Substitutions in an antibody Fv directed at a DUF3088 protein

The starting design was an antibody Fv modelled against a DUF3088 domain-containing protein from Vibrionaceae, possibly one domain of the full protein. All structures and binding effects described here were computed rather than measured.

Target: MKPILFVLKMPFQDEGESWICSHCALIEGAIQVNQSWEDHIDIRRIDFPKPRREVVELIGEDKQWLPVLILEDNVTLTDPIEIINYLASTFGGAKVHP

Starting design: VH: DVQLQESGPSLVKPSQTLSLTCSVTGDYDSDEPWSWIRKFPGNRLEYMGYVDSDGRTYYNPSLKSRISITRDTSKNQYYLDLNSVTTEDTATYYCANNNGDYWGQGTLVTVSA VL: DIVLTQSPATLSVTPGNSVSLSCRASQSVRRSVHWYQQKSHESPRLLIKYAEHRASGIPSRFRGRGRGTRFRLSINSVETEDFGMYFCQQSLYDPLTFGGGTKLEIK

The predicted pose of the binder on its target:
Amino acid sequence: MKPILFVLKMPFQDEGESWICSHCALIEGAIQVNQSWEDHIDIRRIDFPKPRREVVELIGEDKQWLPVLILEDNVTLTDPIEIINYLASTFGGAKVHP
Amino acid sequence: DVQLQESGPSLVKPSQTLSLTCSVTGDYDSDEPWSWIRKFPGNRLEYMGYVDSDGRTYYNPSLKSRISITRDTSKNQYYLDLNSVTTEDTATYYCANNNGDYWGQGTLVTVSA
Amino acid sequence: DIVLTQSPATLSVTPGNSVSLSCRASQSVRRSVHWYQQKSHESPRLLIKYAEHRASGIPSRFRGRGRGTRFRLSINSVETEDFGMYFCQQSLYDPLTFGGGTKLEIK
């Protein structure tokens, strides 16, 4: 099963302004640097407003915080550095510099 | 189903190069980075480094320029070379995928005059 | 390098009782700590990934918790097959590092 990566679709509107999610932006940057990851993961870009139905259907209503990487047996990673470094350690590529 | 087998000499003299091969069989993802880990007498484990699918490497600074990890994807083989060994390099050497799901059985290498 | 300190070094237990093993990191490794079991003459076996997630085929009596610098592995109702060495390992920053291990032995 391919890992599923949920990130917020950016830019998004909140309170009449345009935003980016800093955690999701870091992950999108890492994907751009490590383009081969796109062959190994299912990347889904989710609209900002809740409920985020695709996320709820897989991991429940109380786990809608993004970003999230969903692995086998519903193992979930929500820290952007952990997500990036997991992908690098699993599929090769660059990690986040400490 | 993935199986890993380390092979190479069990005895190496000081100042020589320790060379090991990891052979991987079964249905595995060849894009994974592969690692070498060693276990010293006294149960201390040391991560030595890895090679990824693009041939890029990471080496533990403790091993500096003595270590080389390479791969041959056509043979599903991964190689460890450790130069200028001393008796302190006596250990059981394991290959593993970098995430630690699969480990070889390990091969004891003794460095002795 | 990130140092992982495991305690106790040895833990003696009667089968059927429960135990808890400690792993402390020298700096935050977030949740990127994994636990391995190694029995005599065997290779390490991954038990817990990312602090709390059991690897495939691992019995539910094994449970992990923690984040940041403090991590624990619990074994509820220890079975005779559980005796051996237990190692924590961090994967957040290179080089990957292992704890010194805890030996679980029969009392």

Numbering runs sequentially along each chain. Antibody residues are marked heavy or light, and the partners they contact are target residues.

The Fv sat across a helix spanning target Ile81 to Phe91. The heavy chain met Ser89, Thr90 and nearby His40. The light chain contacted Glu82, Asn85 and Tyr86, lay against the strand bearing Val75 and Leu77, and formed salt bridges to Asp79 and Lys95. Each mutant was compared with the baseline, the best design up to that point.

1. The first mutant combined heavy Ser30Tyr and light His53Tyr. Ser30 had made no steady contact, while His53 had packed on Val75. Its predicted binding surpassed that of the starting design, and both substitutions were kept. Heavy Tyr30 packed on His40 and Phe91, and heavy Asp52 gained contact with Gly92. Light Tyr53 packed on Asn74 and Val75 and hydrogen-bonded to the backbone and side chain of Thr76. Both rings plausibly added buried surface, but their contributions could not be separated.

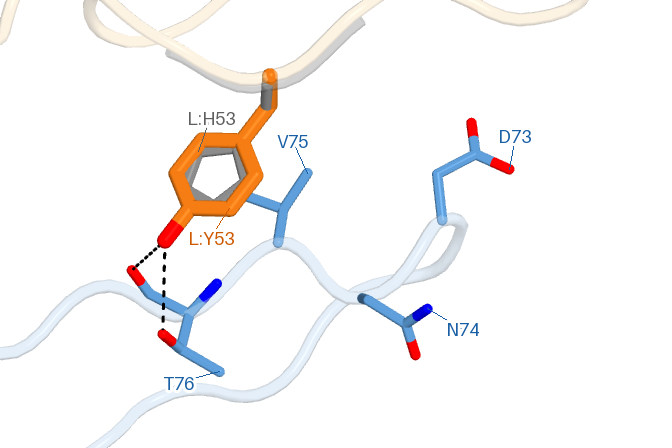
Light His53Tyr beside target Asp73 to Thr76, with the old side chain gray, the new one orange and target residues blue. Throughout, dashed lines are the polar contacts of just the one model drawn; the text goes by what most predictions agree on, which may be fewer bonds.

2. Light Arg30Lys replaced an arginine that packed on Asp79 and Glu82 and formed a salt bridge with Asp79. In the model it appeared to enhance binding, and it joined the baseline. Lysine kept the positive charge and the same contacts, which left the gain unexplained.

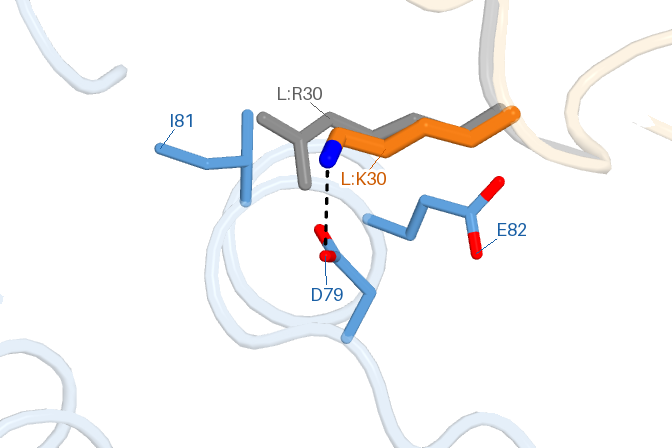
Light Arg30Lys with target Asp79, Ile81 and Glu82.

3. Light Tyr50Glu removed a CDR-L2 ring that rested on Leu77 and Tyr86. The computed result was much weaker binding. No reliable pose emerged, probably because a carboxylate suited this hydrophobic patch poorly and lay near the acidic Glu82.

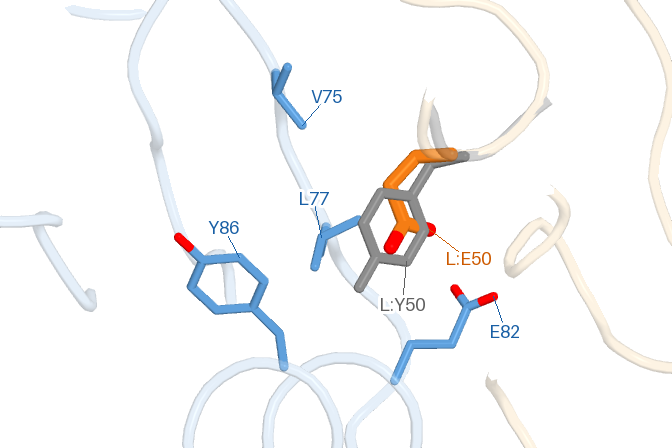
Light Tyr50Glu laid onto the earlier pose, with target Val75, Leu77, Glu82 and Tyr86.

4. Light Leu92His altered a CDR-L3 residue whose backbone hydrogen-bonded to Asn85. With histidine present, the predicted hold loosened. The ring packed on Ile81, but the bond to Asn85 disappeared, suggesting that the new side chain had nudged the backbone out of position.

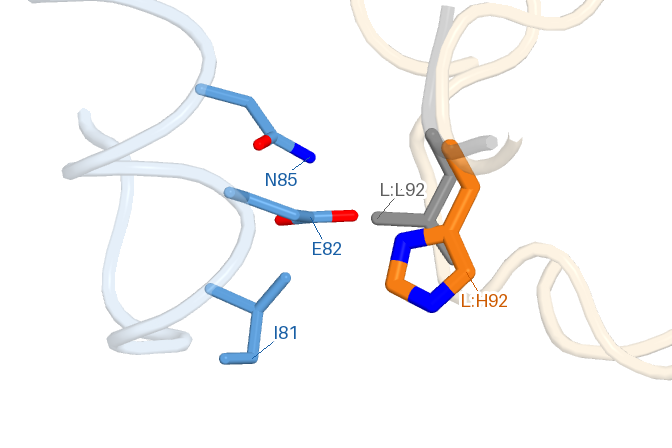
Light Leu92His with target Ile81, Glu82 and Asn85.

5. Light Asp94Thr changed the partner in the salt bridge to Lys95. Grafting it onto the baseline greatly loosened the predicted grip. The Fv could not be placed with confidence, likely because a neutral hydroxyl could not replace the charge pairing.

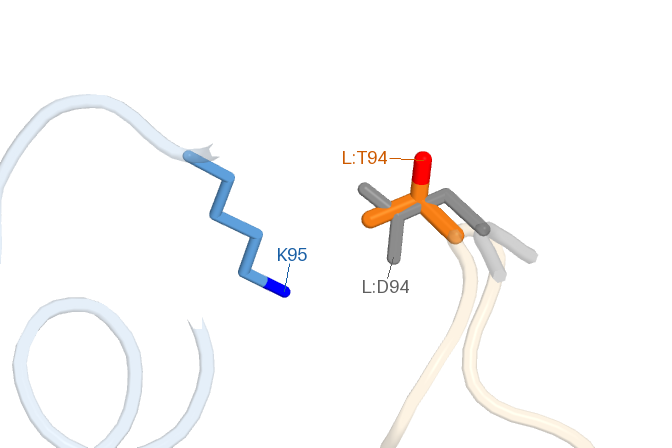
Light Asp94Thr with target Lys95.

6. Heavy Pro33Val replaced a CDR-H1 proline lying against Ser89, Thr90, Phe91 and Gly92. Predicted binding exceeded that of the baseline, and valine was carried forward. It packed on only Ser89 and Phe91. Heavy Asn98 switched its hydrogen bond from the side chain of Ser89 to the backbone, and heavy Asn99 stopped packing there. Light Lys30 reached Ile81, and light Lys49 reached Asp73. The gain may therefore have come from a small resettling of the whole interface.

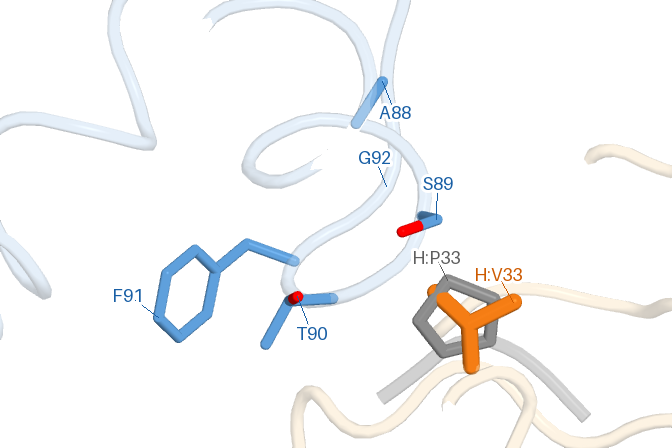
Heavy Pro33Val with target Ala88 to Gly92.

7. Heavy Asn99Lys was paired with light Tyr53Met. Asn99 had hydrogen-bonded to Ser89 and Thr90, while Tyr53 had packed on Asn74 and Val75 and bonded to Thr76. The modelled pair appeared to impair binding severely, leaving no dependable pose. Lysine was perhaps too long for the asparagine's bonds, and methionine lacked a hydroxyl, but neither could be blamed individually.

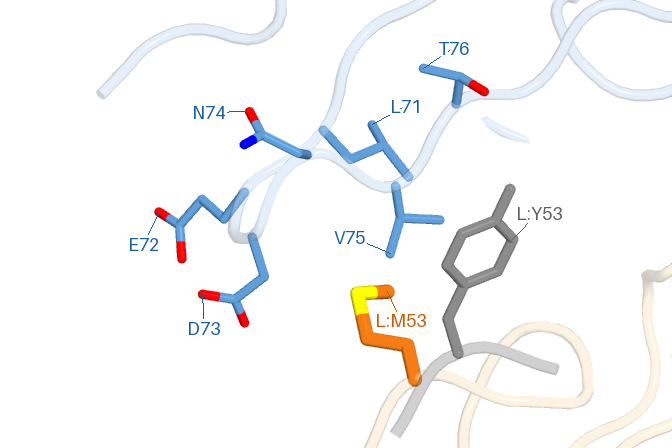
Light Tyr53Met with target Leu71 to Thr76.

8. Light Pro95Ser changed a CDR-L3 residue with no steady target contact. Computation gave far weaker binding. Serine made no contact either, but light Leu92 lost its packing on Glu82, and light Tyr93 lost Pro98. Proline restricts backbone rotation and had probably held these neighbours in place.

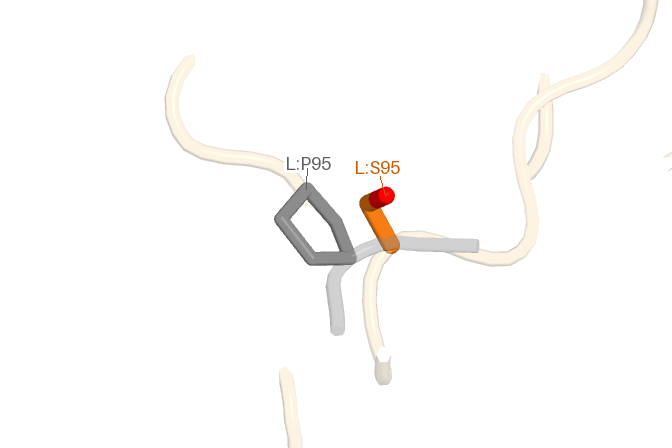
Light Pro95Ser, with no target residue close enough to be drawn.

9. Light Asp94Leu put a hydrophobic side chain in place of the aspartate paired with Lys95. With leucine there, the predicted hold slackened sharply. The model settled on no convincing arrangement, again consistent with a need for the negative charge.

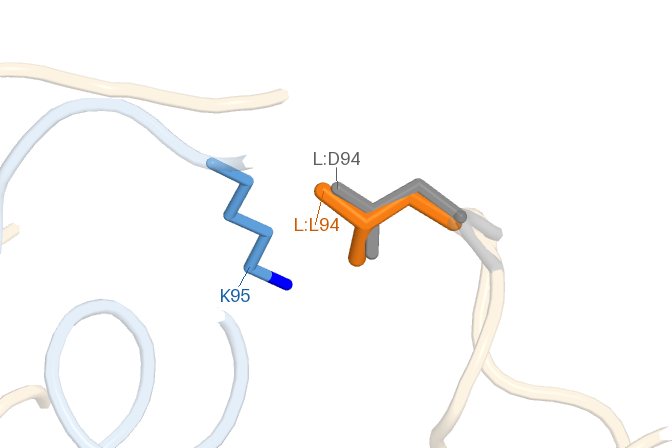
Light Asp94Leu laid onto the earlier pose, with target Lys95.

10. Light Tyr53Arg exchanged the ring that packed on Asn74 and Val75 and bonded to Thr76. Introducing it greatly weakened the predicted grip, and the pose became uncertain. Arginine can donate hydrogen bonds, but its flexible, charged side chain presumably could not reproduce the ring's fit against the strand.

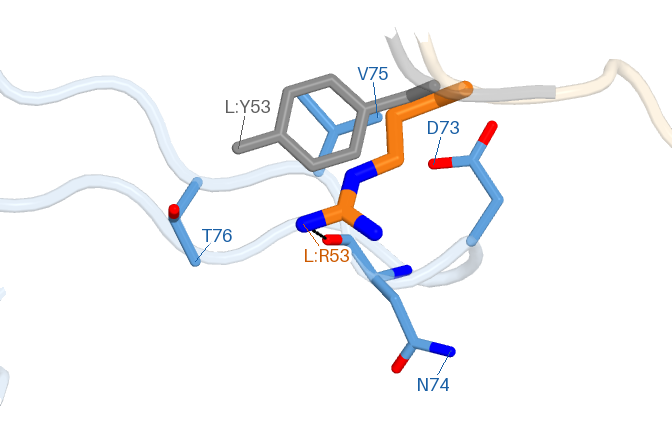
Light Tyr53Arg with target Asp73 to Thr76.

11. Light Arg31Asn shortened a CDR-L1 residue that bonded through its side chain to the Thr76 backbone and through its backbone to Glu82. Predicted binding trailed far behind the baseline. The Glu82 bond survived, but the Thr76 bond was lost, as was the packing of light Leu92 on Glu82. Asparagine was probably too short to reach the strand.

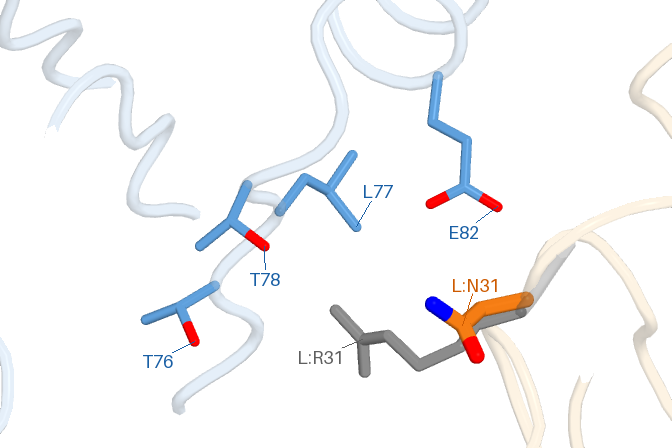
Light Arg31Asn with target Thr76, Leu77, Thr78 and Glu82.

12. Light Arg31Lys replaced the same bridge between Thr76 and Glu82 with another long, basic residue. In the model it appeared to impair binding, though less than asparagine had. The same contacts were lost. Length or charge may have compensated partly, but the Thr76 bond seemed to require arginine's guanidinium group.

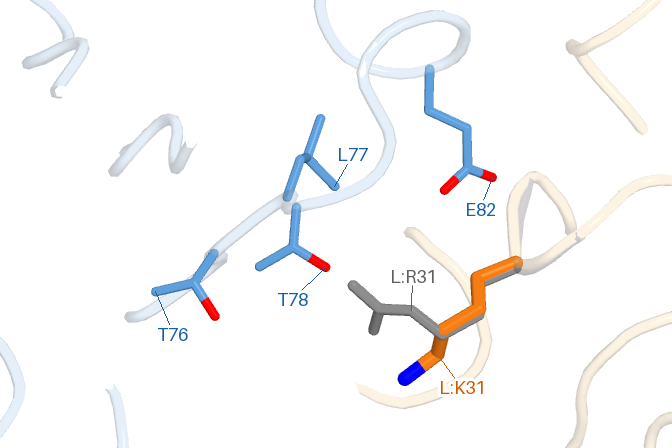
Light Arg31Lys with target Thr76, Leu77, Thr78 and Glu82.

13. Light Arg54Asp reversed the charge of a CDR-L2 residue that only grazed Asp73. The calculation gave much weaker binding and no trustworthy pose. So marginal a contact hardly explained this, although repulsion from Asp73 or a disturbed loop was possible.

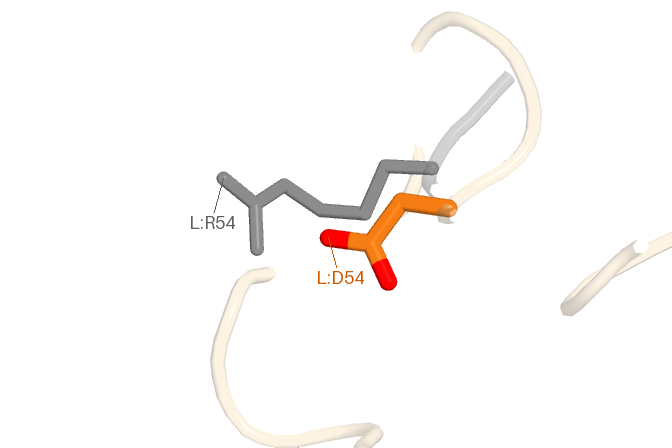
Light Arg54Asp, with no target residue near enough to be drawn.

14. Heavy Val33Gly was combined with heavy Arg56Asn. Val33 had packed on Ser89 and Phe91, while Arg56 had brushed Gly93. With both present, the predicted hold loosened. Gly33 scarcely reached Thr90 and Asn56 made no steady contact, although heavy Ser53 gained a bond to the Phe91 backbone. Lost valine packing was a plausible cause, but it was not tested alone.

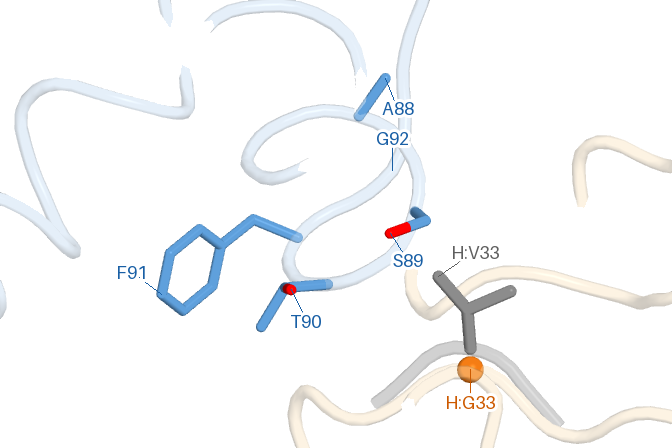
Heavy Val33Gly with target Ala88 to Gly92.

15. Heavy Glu32Arg changed a CDR-H1 residue in faint contact with Thr90. Grafting it onto the baseline improved the predicted grip, and it was retained. Arg32 packed on His40 and Phe91 and formed a backbone-to-backbone hydrogen bond with Thr90. Arginine lies well against aromatic rings, and these gains apparently outweighed the loss of heavy Asn98's bond to the Ser89 backbone and light Leu92's packing on Glu82.

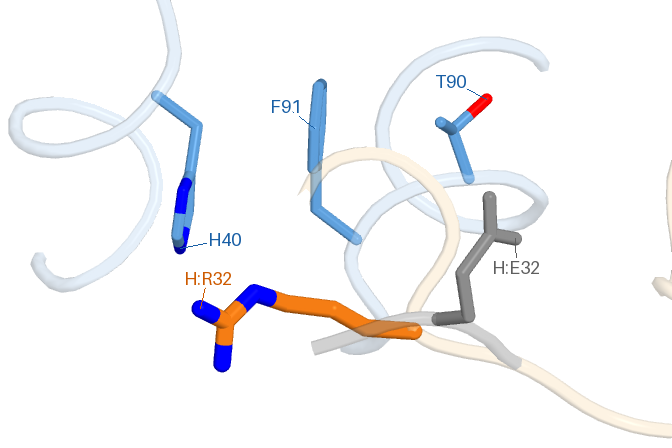
Heavy Glu32Arg with target His40, Thr90 and Phe91.

16. Light Ser32Lys enlarged a residue that bonded to Glu82 through both backbone and hydroxyl. Predicted binding fell far short of the baseline, with no credible placement of the Fv. Although lysine complemented the charge of Glu82, it probably could not fit where serine had.

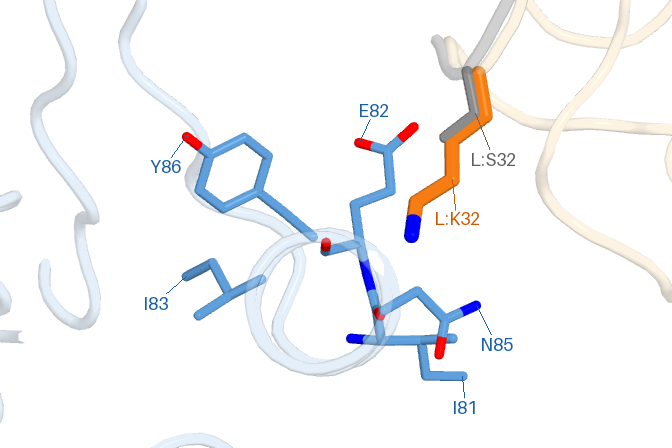
Light Ser32Lys laid onto the earlier pose, with target Ile81, Glu82, Ile83, Asn85 and Tyr86.

17. Light Asp94Leu and Pro95Ser together replaced the partner of Lys95 and the adjacent, non-contacting proline. The modelled combination appeared to impair binding greatly. Leu94 only skimmed Lys95, Ser95 made no steady contact, and the pose shifted. Heavy Arg32 lost Phe91, heavy Val33 lost Thr90, and light Ser56 lost its backbone bond to Asp73. Any flexibility added by serine evidently did not make up for the salt bridge.

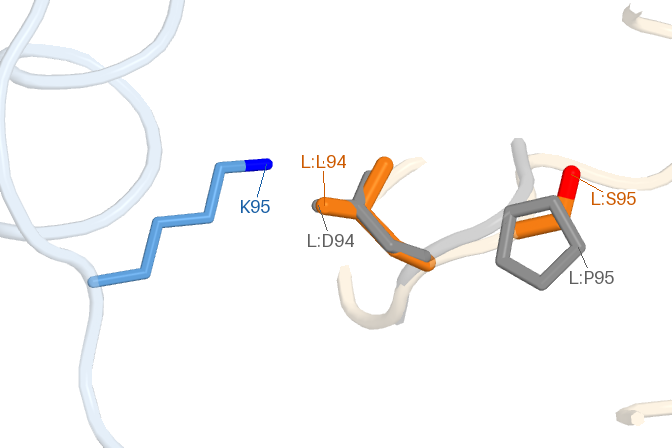
Light Asp94Leu and Pro95Ser with target Lys95.

18. Light Asp94Leu was tried alone again, removing the Lys95 salt bridge from the baseline that now carried heavy Arg32. Computed binding was much weaker, and the pose was unresolved. The added heavy-chain contacts apparently could not offset the missing charge pair.

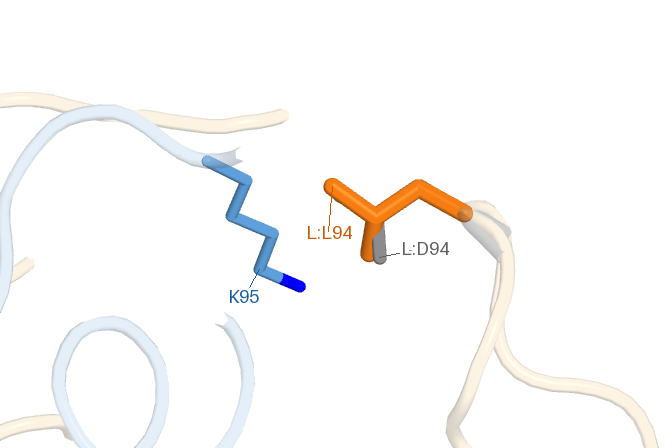
Light Asp94Leu overlaid on the earlier pose, with target Lys95.

The best design was mutant 15, carrying heavy Ser30Tyr, Glu32Arg and Pro33Val with light Arg30Lys and His53Tyr. Its interface was modelled with confidence, and its predicted binding far surpassed that of the starting design.

Final design: VH: DVQLQESGPSLVKPSQTLSLTCSVTGDYDYDRVWSWIRKFPGNRLEYMGYVDSDGRTYYNPSLKSRISITRDTSKNQYYLDLNSVTTEDTATYYCANNNGDYWGQGTLVTVSA VL: DIVLTQSPATLSVTPGNSVSLSCRASQSVKRSVHWYQQKSHESPRLLIKYAEYRASGIPSRFRGRGRGTRFRLSINSVETEDFGMYFCQQSLYDPLTFGGGTKLEIK

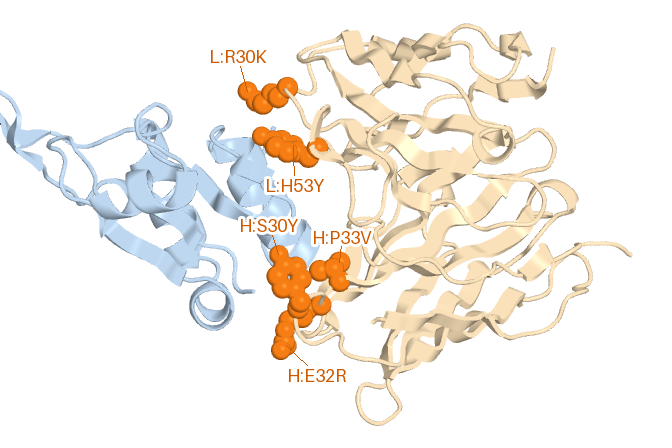
The final complex, with the target pale blue, the binder pale orange and side chains that differ from the start as orange spheres.

On the heavy chain, the predictions favored large side chains around target Phe91. Tyr30, introduced alongside light Tyr53, ended up packing on Pro3, Thr90 and Phe91 and bonding to Tyr86, while Arg32 covered His40 and Phe91. Compact Val33 and the hydrogen-bonding Asn98 and Asn99 met Ser89 and Thr90.

On the light chain, they favored tyrosines at 50 and 53 against the target strand and Tyr86, Lys30 opposite Asp79, Arg31 reaching the Thr76 backbone, and a small Ser32 beside Glu82. CDR-L3 did best with Leu92 bonding through its backbone to Asn85, Asp94 paired with Lys95, and Pro95 apparently bracing the loop. The substitutions to avoid, by these predictions, were charged replacements for the two light-chain tyrosines, bulk at light 32, an acid at light 54, and any loss of light Arg31, Asp94 or Pro95.